The target is an ABM domain-containing protein from bacteria.

Target sequence: MFVRIVKLTFQPTKVDVFLDIFENSKHKIRNFNGCRLLELYRDKTNKNIFFTYSYWENEEDLETYRTSKLFKSVWAKTKILFADKPEAWSVDKLESSCNQKNY

Starting minibinder: GSPYEGMSDAELVAALKEALARYIEENGISEEDPLYEFAAFLAEMEDLDSDDIRVYGKILAAEAASYGSPEIEAIARVAYEKAQRARERRRQQ

All structures and mutation effects described here come from computation, and none has been measured in an experiment.

## Mutant 1: K58H

K58H, in the binder's third helix, comes out far ahead of the starting design in the prediction. The lysine lies against target residues D16, V17 and D20 and forms a salt bridge with D20. Histidine keeps these neighbors and hydrogen-bonds to both aspartates, so a compact polar ring may suit this acidic patch better than a long, flexible chain. This mutant becomes the template, the best design so far, on which new mutants are built and against which they are compared.

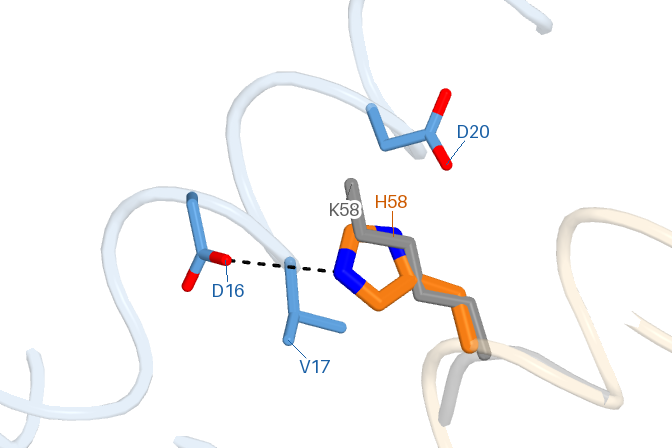
K58H, with the old side chain in gray, the new one in orange, and target residues D16, V17 and D20 in blue. Each close-up shows one of several predicted models, with close polar atoms joined by dashes; the text follows the consensus of the predictions, so the two can differ.

## Mutant 2: A62Q

One turn along the same helix, A62Q comes out far behind. Alanine rests against the target's K14. Glutamine also reaches the target's V17, but the hydrogen bond from binder S66 to K14 disappears. The larger side chain probably disturbs the arrangement around that lysine, and the template keeps alanine.

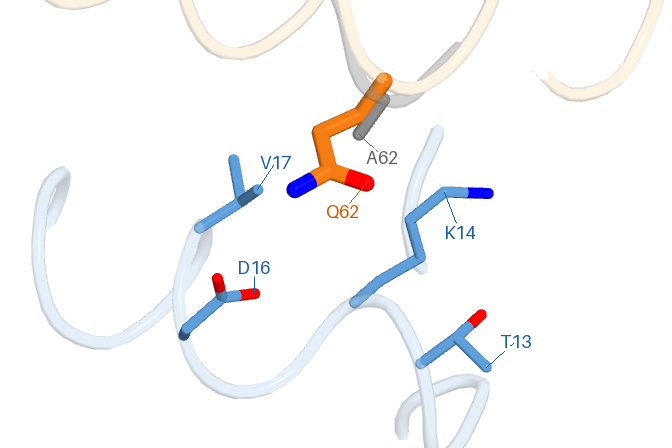
A62Q beside target residues T13, K14, D16 and V17.

## Mutant 3: E63V

The prediction puts E63V far behind the template. This third-helix glutamate both pairs with the target's K14 and leans on its I80. Valine preserves only the nonpolar contact with I80, which suggests that the salt bridge is an important part of what glutamate supplies.

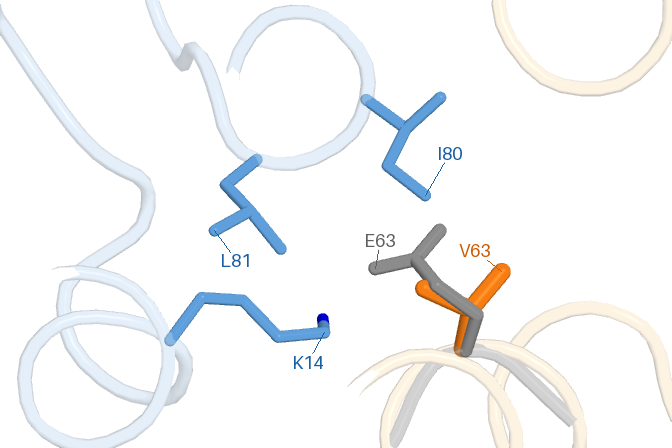
E63V with the target's K14, I80 and L81.

## Mutant 4: R54K

R54K, also in the third helix, lands far behind. Arginine forms a salt bridge with the target's D20, whereas the lysine mutant cannot be placed reliably on the target. Positive charge alone seems insufficient, perhaps because arginine reaches farther and offers a broader hydrogen-bonding group.

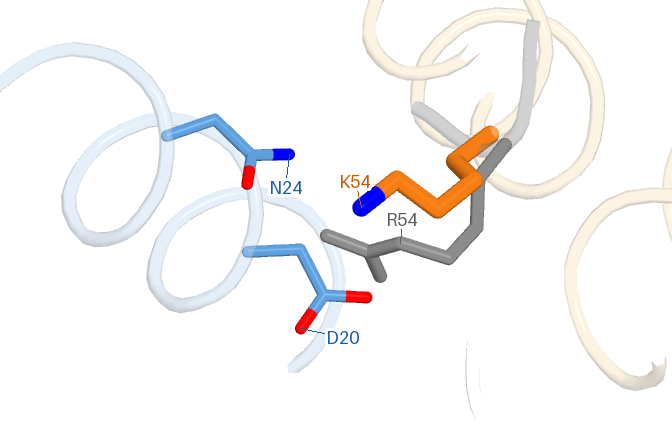
R54K near target residues D20 and N24.

## Mutant 5: P34W

With P34W, in the second helix, the design comes out far behind. Proline sits against the target's K79 and I80, and the mutant has no dependable modelled binding position. Tryptophan may be too bulky here, or the backbone may need proline's rigidity.

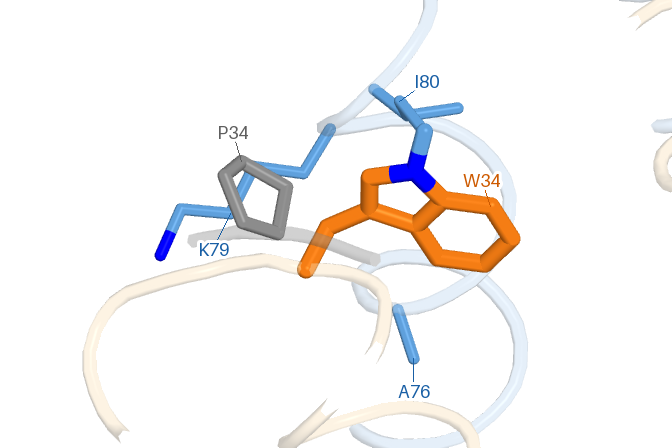
P34W alongside the target's A76, K79 and I80.

## Mutant 6: E37W

E37W falls far behind in the prediction. The glutamate links the second helix to the target's K79 through a salt bridge, while tryptophan finds no lasting partner on the target. The mutation appears to give up a charge pair and get nothing in return.

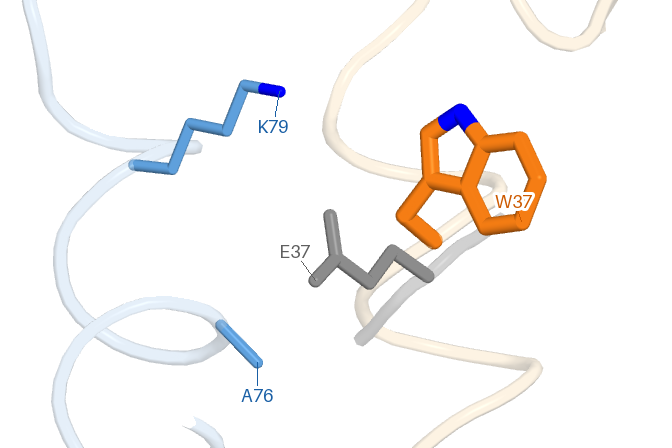
E37W with target residues A76 and K79.

## Mutant 7: F38Q/F41W

The double mutant F38Q/F41W finishes far behind. In the template's second helix, F38 covers the target's K77 and I80, and F41 lies along its K72, S73 and A76. The mutant's placement is too uncertain to read new contacts from. Lost hydrophobic surface at position 38 or added bulk at 41 could be responsible, but the effects cannot be separated.

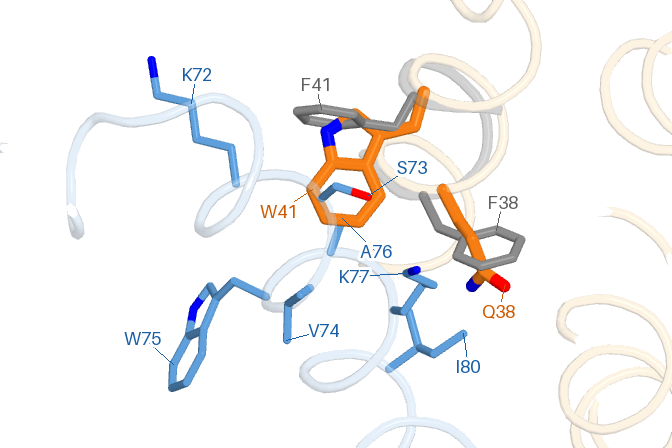
F38Q/F41W laid onto the template's pose, near target residues including K72, S73, A76, K77 and I80.

## Mutant 8: I59Y

Back in the third helix, I59Y comes out far behind. Isoleucine nestles among the target's V17, I21, K77 and I80, a largely nonpolar patch given lysine's long hydrocarbon stem. With tyrosine, no convincing complex emerges. A large, rigid ring plausibly fits this space less well than a branched aliphatic chain.

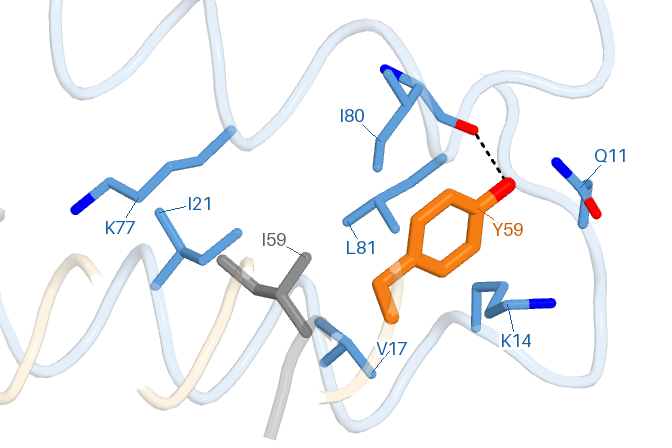
I59Y among target residues including V17, I21, K77, I80 and L81.

## Mutant 9: M45E

M45E, in a binder loop, comes out ahead in the prediction. Methionine has no consistent contact with the target, and glutamate only grazes the target's S73 and K77. The clearer change is elsewhere: binder D52 gains a hydrogen bond to target N24 and a salt bridge to target K28. The benefit may therefore be indirect, through a small shift in how the binder sits. M45E joins K58H in the template.

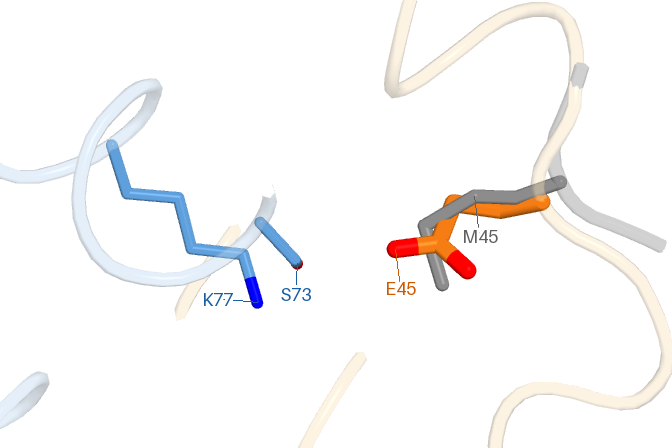
M45E near the target's S73 and K77.

## Mutant 10: L35I/H58M

Together, L35I/H58M leave the design far behind the updated template. Binder L35 only brushes target I80, while H58 lies against target D16, V17 and D20 and hydrogen-bonds to D20. How the mutant would sit is unresolved. Methionine cannot reproduce histidine's hydrogen bonding, a plausible cost, though a β-branched isoleucine in the second helix could also contribute.

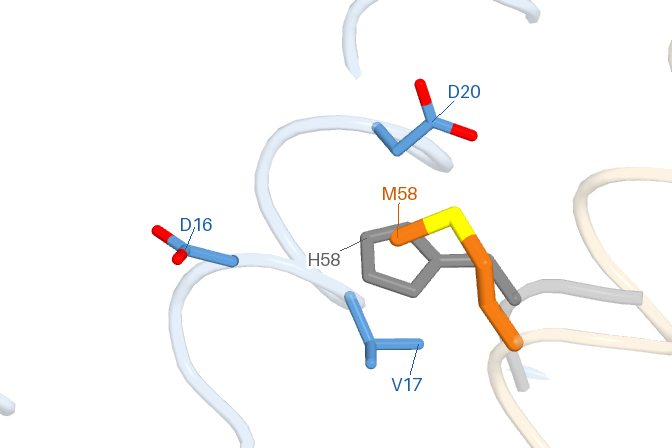
The H58M mutation with target residues D16, V17 and D20.

## Mutant 11: I59F

I59F ends up far behind in the prediction. Phenylalanine keeps isoleucine's contacts with the target's V17, K77 and I80, but trades I21 for L81, and binder A62 loses touch with target K14. Since tyrosine also fares poorly here, the trouble is probably the ring's size and shape more than any hydroxyl group.

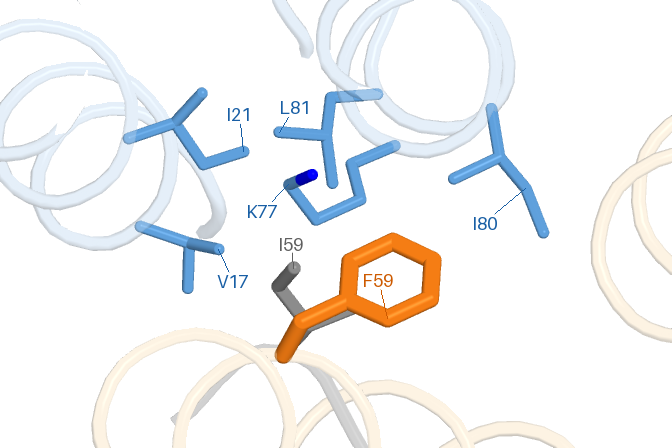
I59F surrounded by the target's V17, I21, K77, I80 and L81.

## Mutant 12: F41L/D51F

F41L/D51F comes out far behind. Before the change, F41 rests on the target's K72, S73 and A76, and D51 skims its N24. Afterward, there is no trustworthy bound arrangement. The contacts do not reveal whether the smaller side chain at 41 or the swap of a charge for a ring at 51 matters more.

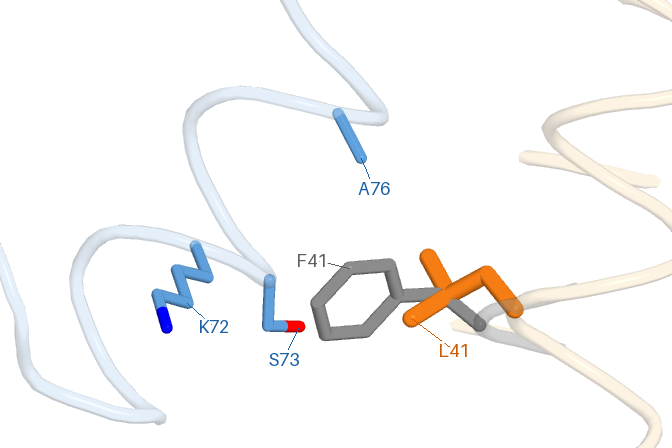
The F41L mutation beside target residues K72, S73 and A76.

## Mutant 13: L35R/E63M

The prediction places L35R/E63M far behind. Both original residues touch the target's I80, L35 only lightly, and E63 also pairs with the target's K14. The mutant settles into no clear position. Losing that salt bridge would fit the E63V result, although arginine near the nonpolar I80 may carry its own cost.

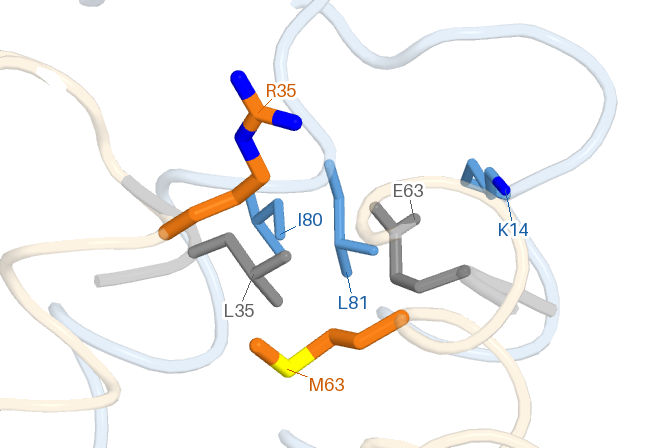
L35R/E63M with the target's K14, I80 and L81.

## Mutant 14: F41V/S66D

F41V/S66D comes out ahead of the template. Valine meets the same target residues as phenylalanine: K72, S73 and A76. In the third helix, aspartate replaces serine's hydrogen bond to target K14 with a salt bridge, and binder E45 gains a hydrogen bond to target S73. The new charge pair could help, as could a closer approach allowed by valine, but neither mutation is tested alone. Both enter the template.

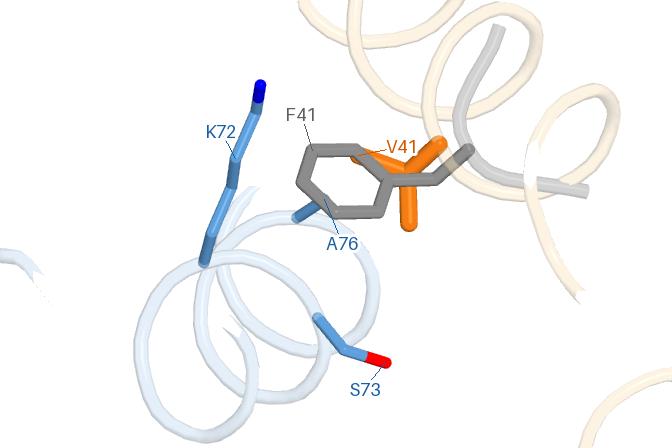
The F41V mutation against target residues K72, S73 and A76.

## Mutant 15: F38P

F38P drops far behind in the prediction. Phenylalanine lies across the target's K77 and I80, and the proline mutant yields no reliable complex. Proline removes the ring and can distort a helix. Together with F38Q/F41W, this is consistent with a need for a sizeable hydrophobic side chain here, without proving it.

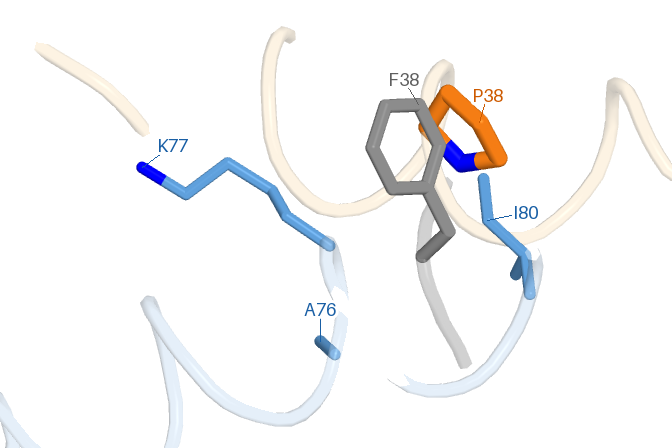
F38P next to the target's A76, K77 and I80.

## Mutant 16: A14E

A14E, in the binder's first helix, comes out about level with the template. Neither alanine nor glutamate makes sustained contact with the target. Binder H58 loses its contact with target D16, with little apparent consequence, and the mutation is not carried forward.

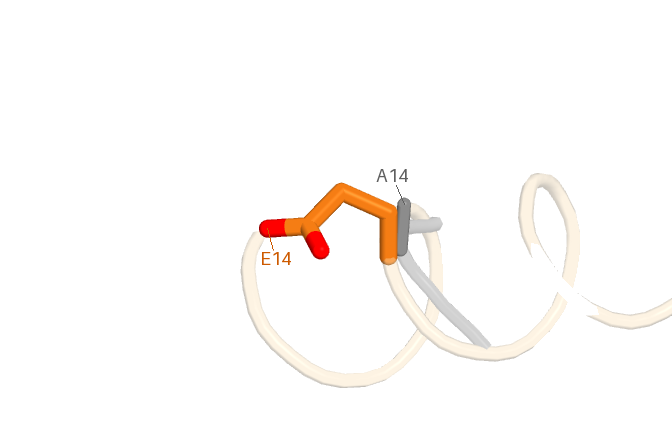
A14E on the binder, with no target residue close enough to be drawn.

## Mutant 17: D52P/E63F

With D52P/E63F, the design comes out far behind. Proline gives up aspartate's hydrogen bond to target N24 and salt bridge to target K28, leaving only a faint touch on N24. Phenylalanine lies against the target's K14, I80 and L81 but cannot replace glutamate's charge pairing with K14. Either loss could matter, as could proline's constraint on the third helix.

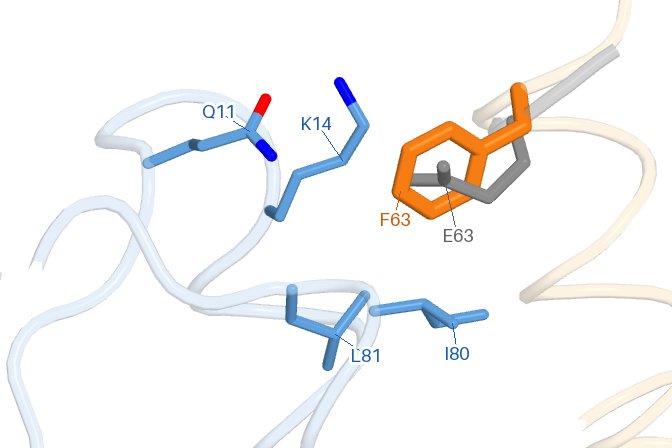
The E63F mutation with target residues Q11, K14, I80 and L81.

## Mutant 18: D51S

D51S finishes roughly even with the template in the prediction. Aspartate and serine both make only glancing contact with the target's N24, so the charge at this position seems dispensable. The template keeps D51.

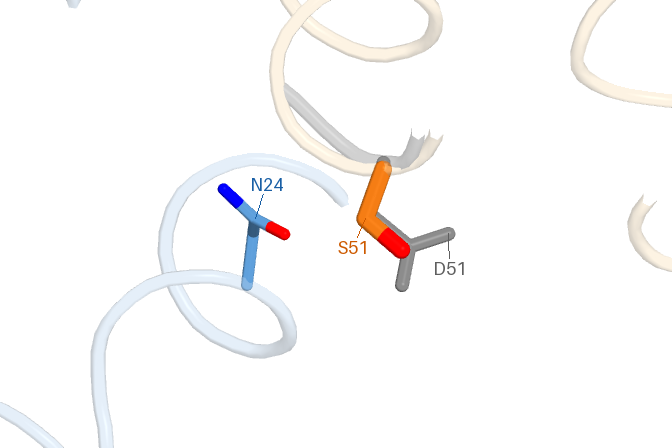
D51S beside the target's N24.

## What the predictions favor

The best design overall is mutant 14, which carries F41V/M45E/K58H/S66D. It comes out far ahead of the starting design, and its interface is predicted with confidence.

Final minibinder: GSPYEGMSDAELVAALKEALARYIEENGISEEDPLYEFAAVLAEEEDLDSDDIRVYGHILAAEAADYGSPEIEAIARVAYEKAQRARERRRQQ

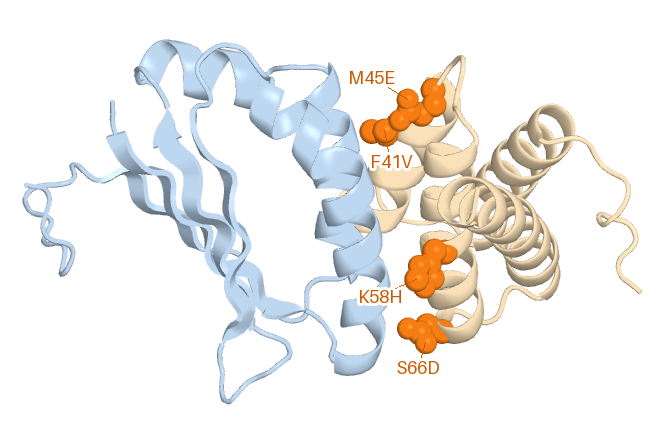
The final complex, with the target in pale blue, the binder in pale orange, and side chains that differ from the start as orange spheres.

The predictions favor a binder whose second and third helices cover a nonpolar patch on the target, with polar partners around its edge. At the center, binder V55 and I59 supply branched aliphatic side chains for the surface around target V17 and I21. Binder P34, F38 and Y56 cover the stretch around target K77 and I80. Valine is enough at binder position 41, at least alongside D66.

Around that center, the favored side chains complement the target's charges. Acidic binder residues meet target lysines: E37 pairs with K79, D52 with K28, and E63 and D66 with K14. A glutamate is also favored at loop position 45, near target S73. The target's D20 is best served, among the residues tried, by arginine at 54 and histidine at 58. Binder R87 also pairs with target E23 in the final model, though no mutant tests it.

The predictions argue against aromatic rings at binder position 59, extra bulk at 34 or 62, and trading the salt bridges at 37 or 63 for hydrophobic side chains. Both mutants that put a new proline into an interface helix also fall far behind, though each loses side-chain chemistry as well. Away from the main contacts, A14E and D51S make little predicted difference.